The target was a gluconate 2-dehydrogenase subunit 3 family protein from Burkholderiales: MEATRLFERRKFLKIALIGVGGTIAAATAGVGYLTLTNRFRERYGKLLVFDGHLADVVHALAEASVPDAPGFPSVEQAEVVPRMDEEMFFVNDKISSDVKAGLYLLDMLPLAHGHLSRLSRMSVSERRAFLSRASHTHDDTVRVVISNLSGMMRWYYYGHPSTWKAIGYDGPFMNLPEKRSEQRVLYAQLVANATSGATT

The starting design was a 78-residue minibinder: DEFLDELEEFMKEAGFSDKTTEKVVDYAEEELDSDDEEFKELKDDFLYYYKEFKKYGSVETYFMLMFIVFNLIHRVFQ

Modelled complex:
Amino acid sequence: MEATRLFERRKFLKIALIGVGGTIAAATAGVGYLTLTNRFRERYGKLLVFDGHLADVVHALAEASVPDAPGFPSVEQAEVVPRMDEEMFFVNDKISSDVKAGLYLLDMLPLAHGHLSRLSRMSVSERRAFLSRASHTHDDTVRVVISNLSGMMRWYYYGHPSTWKAIGYDGPFMNLPEKRSEQRVLYAQLVANATSGATT
Amino acid sequence: DEFLDELEEFMKEAGFSDKTTEKVVDYAEEELDSDDEEFKELKDDFLYYYKEFKKYGSVETYFMLMFIVFNLIHRVFQ
């Protein structure tokens, strides 16, 4: 996916810096908190890249990153989480690792700012308020992580046909490579195998 | 070269309705004078990738422009 590479090069270098530079004290406390509270919503079947914790974080961030208004589909209806999982499966490991690190960072960020809840455990309105405040700080690292990951949620959301009527879009105009050719077949096979317990 | 003219041009070419294009361009016009750093980054990225898109027409630059437009649309419809 060539467009993913261009996008990821410019923006994901900044996420990699945050993943390395922002982790020391908050990560130790955050890992402990996650271990003690090991409670994730199980909204999705078997995924190939995201575990239950990260799938819950992606869902929560997507909910906070898209419209909550009549005429707009839900995160589930736009299939944001499984479509992101599929793309992360085919990108190189550095990119998927950086995305995972960013998701963990955002999930734990409220704890570093005096909240008692991870981002994914807040209400949608609380998540939006927190992300808005955090995105207006002078900490460029945090602002860039929020911008990049929220932008990715919108990319998957508005890239789904269920949103196009609401935003007045009639679909891609370029002759794009068909993503679902061999990659979609492979991904669907691997998901089916993982779900049924290693049949064929 | 004007950000608003190029945004309008791209959105119409990309397949957005005149109504949606007008809403996004009007929003962007109001935000030109703001202190919103995220908007300034979207504007700078748009200008960069649209220049590359006009020059090469690559799928990669098209995706970057669509990413930017979807984020501007979100600001309009949020």

All structures and outcomes here were computed, not measured in an experiment.

The first candidate made two changes to the binder, Glu13Lys and Phe67Tyr. Glu13 had grazed the target's Phe173, while Phe67, on the binder's fourth helix, lay against target Phe7, Gly151 and Trp155. With both in place, the target was predicted to be engaged better than by the starting design, and both were kept. Tyr67 traded target Phe7 for Leu6, and binder Asn71 settled against target Arg154. Lys13 stayed peripheral, though neither change was tested alone.

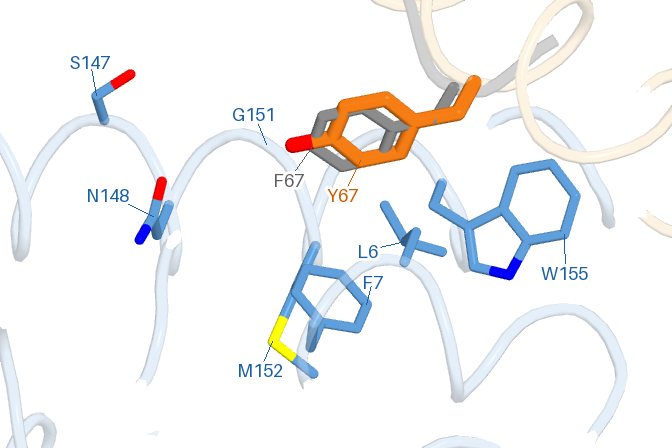
Phe67Tyr, with the old side chain gray, the new one orange, and target residues including Leu6, Phe7 and Trp155 blue. Throughout, dashed lines are the polar contacts of just the one model drawn; only those that persist from model to model count as bonds in the text.

Next came Ser58Gly with Phe70Asp. Ser58, in a loop, had brushed target Met174; Phe70, on the fourth helix, rested against target Trp155, Tyr158 and Gly159. Swapping these in was expected to leave a far weaker binder, and they were dropped. No reliable bound arrangement emerged. Burying a charge among aromatic rings was a plausible cause, though the glycine could have contributed.

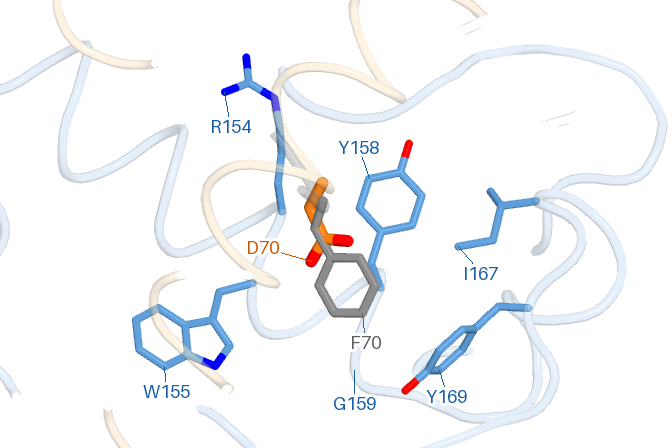
Phe70Asp beside target Trp155, Tyr158 and Gly159.

Met66Pro replaced a fourth-helix residue touching target Trp155 and Tyr169. This candidate was predicted to bind far less avidly than the best design so far. Proline touched target Trp155 and Phe173, but binder Tyr62 lost its hydrogen bond to target Tyr169. Lacking a backbone hydrogen-bond donor, proline probably distorted the helix.

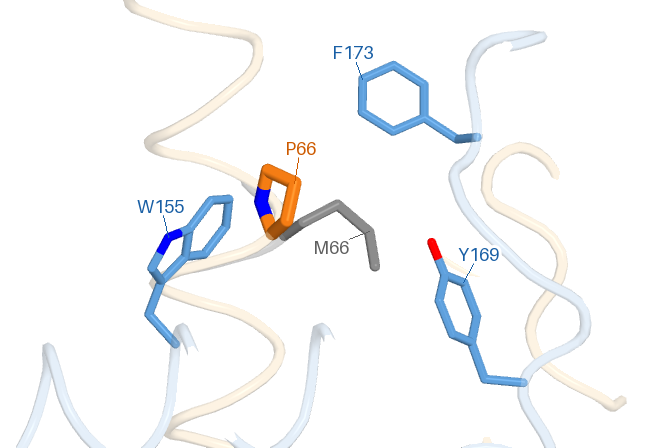
Met66Pro with target Trp155, Tyr169 and Phe173.

Glu38Asp was then paired with Tyr62Phe. Glu38, on the third helix, had skimmed target Ser147 and Arg154; Tyr62, on the fourth, bonded to target Tyr169 and leaned on Phe173 and Met174. With this pair, predicted engagement was about the same, so the best design so far stood. Asp38 formed a salt bridge with target Arg143, and Phe62 kept the packing without the hydrogen bond. Either the hydroxyl mattered little or the bridge compensated.

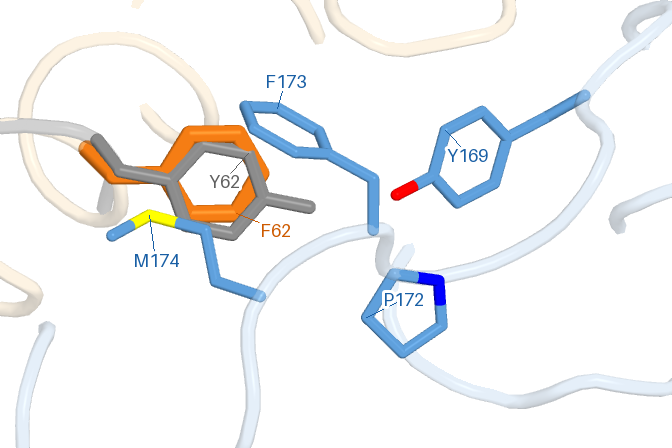
Tyr62Phe near target Tyr169, Phe173 and Met174.

Another candidate combined Phe16Glu and Asp45Ala. Phe16, in the loop after the first helix, had rested on target Tyr169, and third-helix Asp45 formed a salt bridge with target Arg10. The swap was predicted to leave a much weaker binder. It could not be placed on the target with confidence, and either lost interaction might have been responsible.

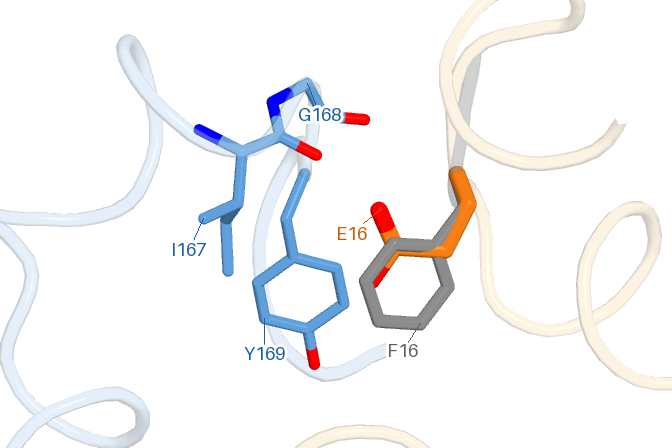
Phe16Glu, laid onto the earlier design's pose, beside target Ile167, Gly168 and Tyr169.

Ala14Leu came with Glu37Asp. First-helix Ala14 had sat against target Phe173, and third-helix Glu37 just reached target Arg143. This candidate was expected to bind far less avidly than the best design so far. Leu14 still met Phe173 and binder Phe16 gained target Ile167, but Asp37 made no lasting contact. Binder Ser17 lost its packing against target Gly168, and binder Tyr62 its bond to target Tyr169. Perhaps the larger leucine displaced the neighboring loop.

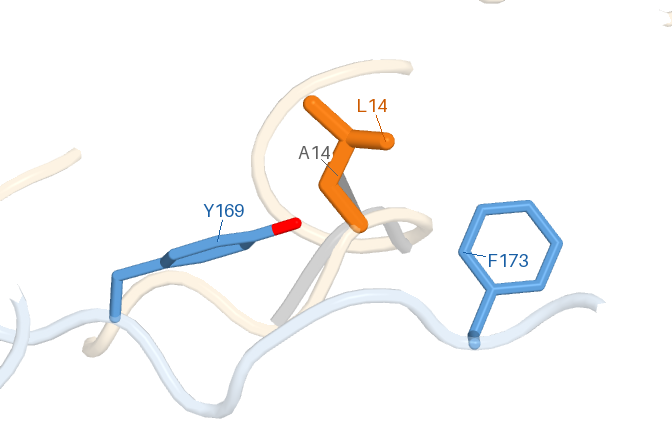
Ala14Leu with target Tyr169 and Phe173.

Gly15Leu changed a loop residue whose backbone hydrogen-bonded to that of target Asp170. With leucine there, the modelled target was engaged less well than by the best design so far. Yet the bond survived, and leucine added packing against target Asp170 and Phe173. The contacts did not explain the result; the loop may have favored a backbone shape easier for glycine.

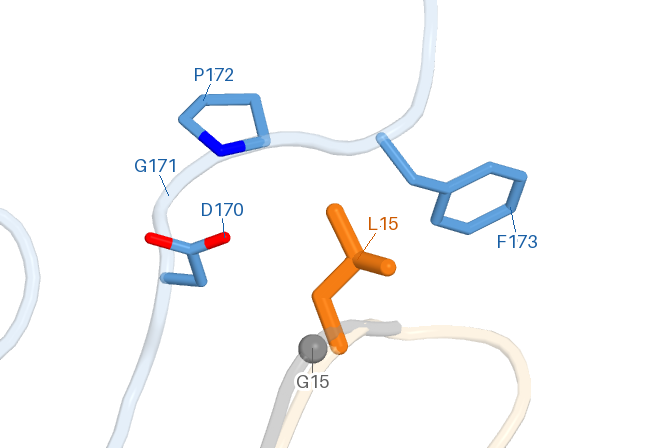
Gly15Leu alongside target Asp170 and Phe173.

Ile73Val shortened a fourth-helix side chain lying against target Tyr158 and Ile167. Swapping in valine was predicted to give a stronger binder, and it was carried forward. Val73 kept only Ile167, while binder Phe70 gained target Tyr169. Trimming one carbon may have let that nearby ring settle better.

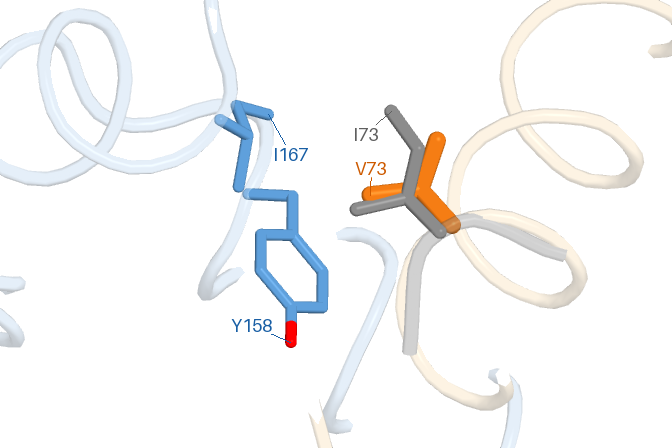
Ile73Val next to target Tyr158 and Ile167.

Phe70Ser replaced that ring, by then surrounded by target Trp155, Tyr158, Gly159, Ile167 and Tyr169. The candidate was expected to bind far less avidly than the best design so far. No dependable complex emerged, presumably because a small polar side chain left this hydrophobic pocket unfilled.

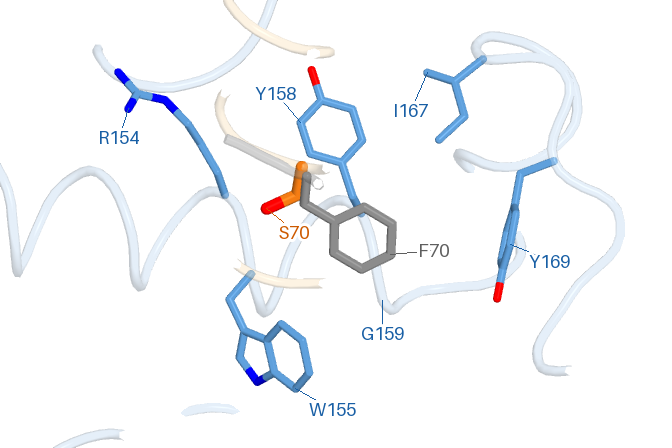
Phe70Ser among target Trp155, Tyr158, Ile167 and Tyr169.

Lys40Asn and Arg75Met altered third- and fourth-helix residues that had no lasting contact with the target. With both in place, computed engagement roughly matched the best design so far, and neither was kept. Met75 grazed target Arg154, binder Glu38 exchanged a hydrogen bond to target Ser147 for a salt bridge to Arg154, and binder Tyr62 bonded to the backbone of target Phe173. Both changed positions seemed peripheral.

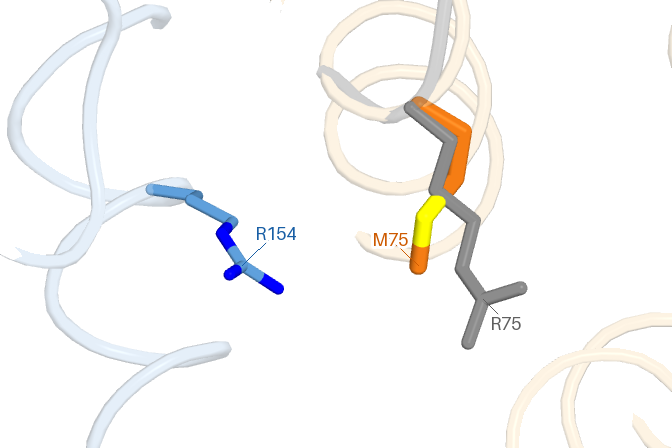
Arg75Met near target Arg154.

Ala14Phe, Phe16Ala and Met64Val arrived together. The old residues had touched target Phe173, Tyr169 and Leu6, respectively. These swaps were predicted to leave a far weaker binder. Phe14 reached Tyr169, which Ala16 now scarcely met, and Val64 retained Leu6. Binder Asp45 and Tyr49 lost target Arg10, and binder Phe70 lost target Ile167. A ring at position 14 apparently could not stand in for Phe16, though the valine complicated that reading.

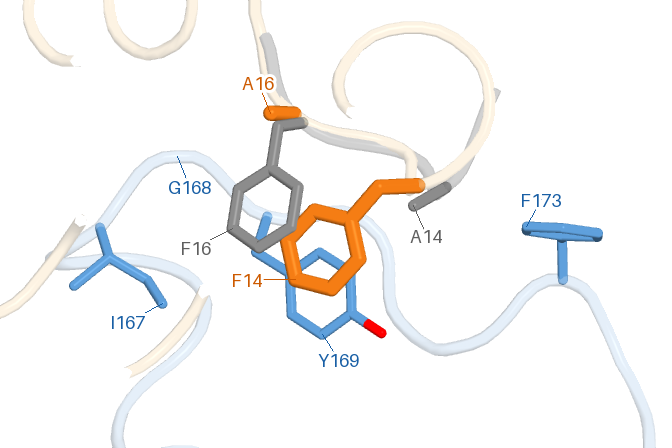
Ala14Phe and Phe16Ala with target Gly168, Tyr169 and Phe173.

Met64Gln and Phe70Leu changed the fourth helix where it met target Leu6 and the Trp155 pocket. This candidate was predicted to bind much less avidly than the best design so far. Gln64 kept Leu6 and added a hydrogen bond to target Arg10, but Leu70 reached only target Trp155 and Tyr158. Hydrophobicity without the ring's shape may have been insufficient.

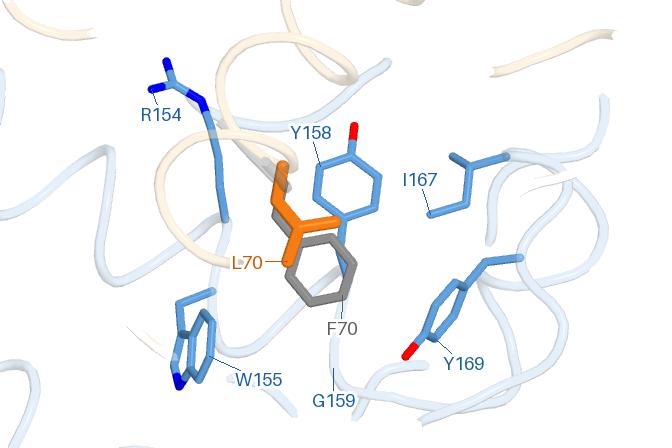
Phe70Leu among target Trp155, Tyr158 and Ile167.

Then came Glu38Asp, Asp45Glu and Phe70His. Glu38 had bonded to target Ser147, Asp45 paired with target Arg10, and Phe70 filled its pocket. With these in place, predicted engagement was far worse. Asp38 bridged to target Arg143 and Glu45 preserved the Arg10 bridge, while His70 touched only target Trp155 and Tyr158. The smaller, more polar ring was a likely cause, though it was not isolated.

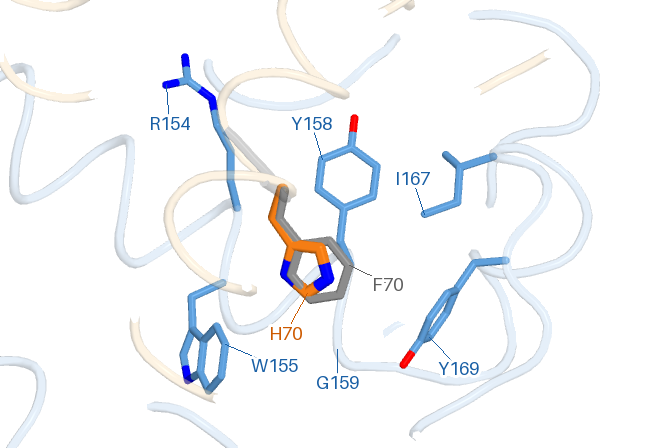
Phe70His beside target Trp155, Tyr158 and Tyr169.

Glu60Tyr, Phe63Leu and Tyr67Ser all fell on the fourth helix. Glu60 had paired with target Arg9, Phe63 touched target Trp155 and Leu176, and Tyr67 covered target Phe7, Gly151 and Trp155. Swapping in all three was expected to weaken binding greatly. Tyr60 merely brushed target Leu6, Leu63 and Ser67 retained only Trp155, and binder Met66, Phe70 and Asn71 also shed contacts. Losing a salt bridge and aromatic surface together probably loosened the helix's hold.

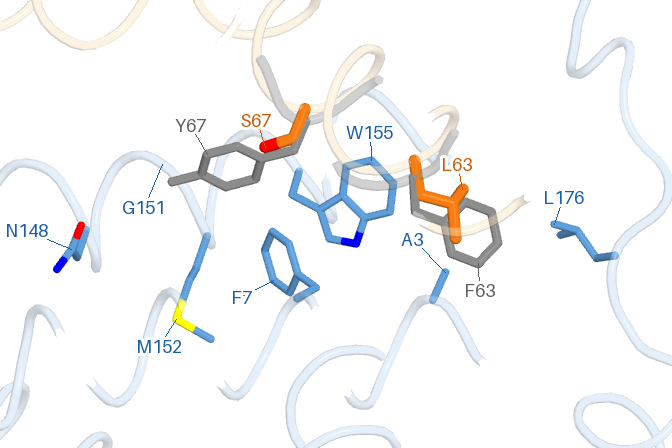
Tyr67Ser and Phe63Leu with target Phe7, Gly151, Trp155 and Leu176.

Phe70Trp enlarged the ring in the pocket around target Trp155 and Tyr158. This candidate was predicted to bind less avidly than the best design so far. Trp70 kept most of the pocket but lost target Ile167, while binder Met66 lost Trp155 and binder Tyr49 lost target Arg10. The extra bulk may have crowded the site.

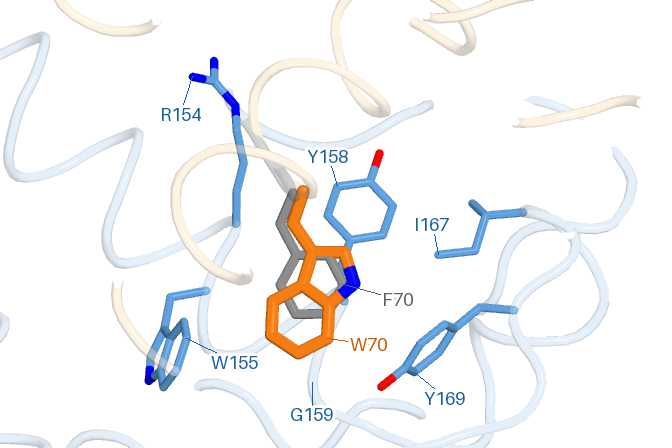
Phe70Trp among target Trp155, Tyr158, Ile167 and Tyr169.

Lys19Glu, Tyr62Thr and Phe63Leu were tried together. Second-helix Lys19 had no steady partner, Tyr62 touched target Phe173 and Met174, and Phe63 met target Trp155 and Leu176. With these in place, the target was predicted to be engaged better than by the best design so far, and all three were kept. Glu19 remained unengaged, Thr62 held Phe173, and Leu63 touched target Glu2 and Trp155. Binder Phe10, Ala14 and Glu38 gained contacts with target Phe173, Tyr169 and Arg154, respectively, although Glu38, Met66 and Phe70 gave up others. Smaller side chains may have let the binder reseat, but no single change could be credited.

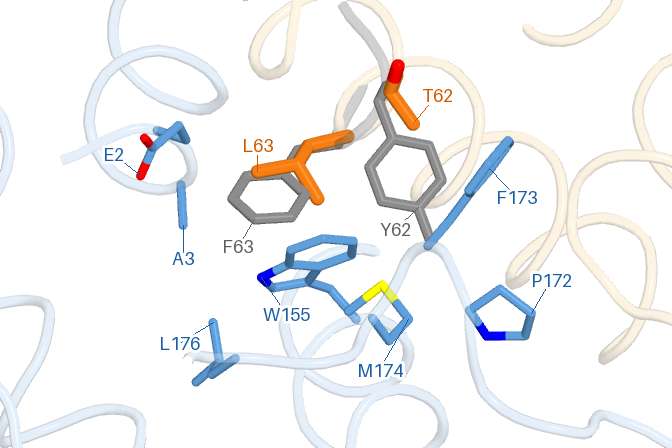
Phe63Leu and Tyr62Thr near target Glu2, Trp155 and Phe173.

Phe16Lys replaced the loop ring resting on target Tyr169. Swapping in lysine was predicted to leave a far weaker binder. No trustworthy bound structure was found. Alongside the glutamate and alanine candidates, this suggested that losing the ring mattered more than which charge replaced it.

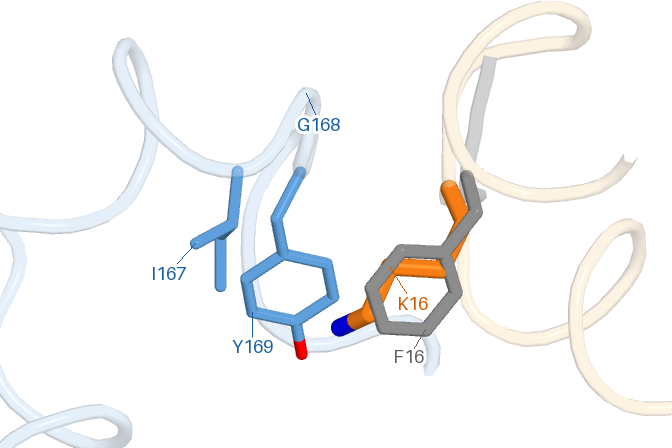
Phe16Lys beside target Ile167, Gly168 and Tyr169.

Glu37Asp, Leu63Lys and Phe70Ile formed another candidate. Glu37 had grazed target Arg143, Leu63 touched target Glu2 and Trp155, and Phe70 occupied its pocket, now including target Met174. This candidate was expected to bind far less avidly than the best design so far. Asp37 had no steady contact, Lys63 kept only Trp155, and Ile70 met target Arg154, Trp155 and Tyr158 but missed Gly159, Ile167 and Met174. Binder Asp45 gained a salt bridge to target Arg9, while binder Glu38 lost its bridge to Arg154. An underfilled pocket was again plausible, though the other changes may have contributed.

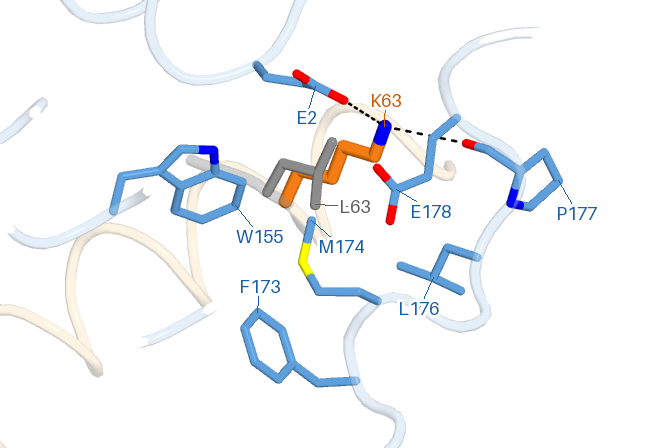
Leu63Lys with target Glu2, Trp155, Met174 and Leu176.

The best design overall carried Glu13Lys, Lys19Glu, Tyr62Thr, Phe63Leu, Phe67Tyr and Ile73Val, and was predicted to bind far better than the start, with a confidently modelled interface: DEFLDELEEFMKKAGFSDETTEKVVDYAEEELDSDDEEFKELKDDFLYYYKEFKKYGSVETTLMLMYIVFNLVHRVFQ

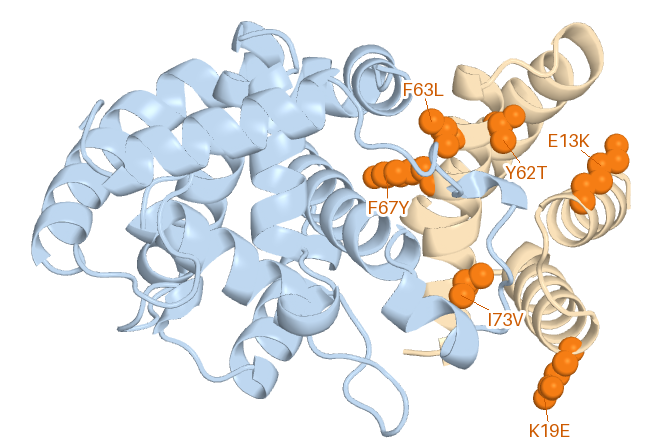
The final complex, with the target pale blue, the binder pale orange, and side chains differing from the start as orange spheres.

So what did this target want? The predictions favored two binder phenylalanines: Phe70 in the pocket of target Trp155, Tyr158, Gly159 and Ile167, and Phe16 against target Tyr169. They favored valine at 73 and, within combined changes, tyrosine at 67, threonine at 62 and leucine at 63. Small Ala14 and Gly15 suited the stretch whose backbone bonded to target Gly168 through Asp170. Binder Glu38, Glu41 and Glu60 paired with target arginines, while binder Asn71 and His74 bonded to target Arg154, though none was tested alone. The predictions argued against proline at 66, bulk at 14 or 15, losing the ring at 16, and every replacement tried at 70, whether polar, aliphatic or larger.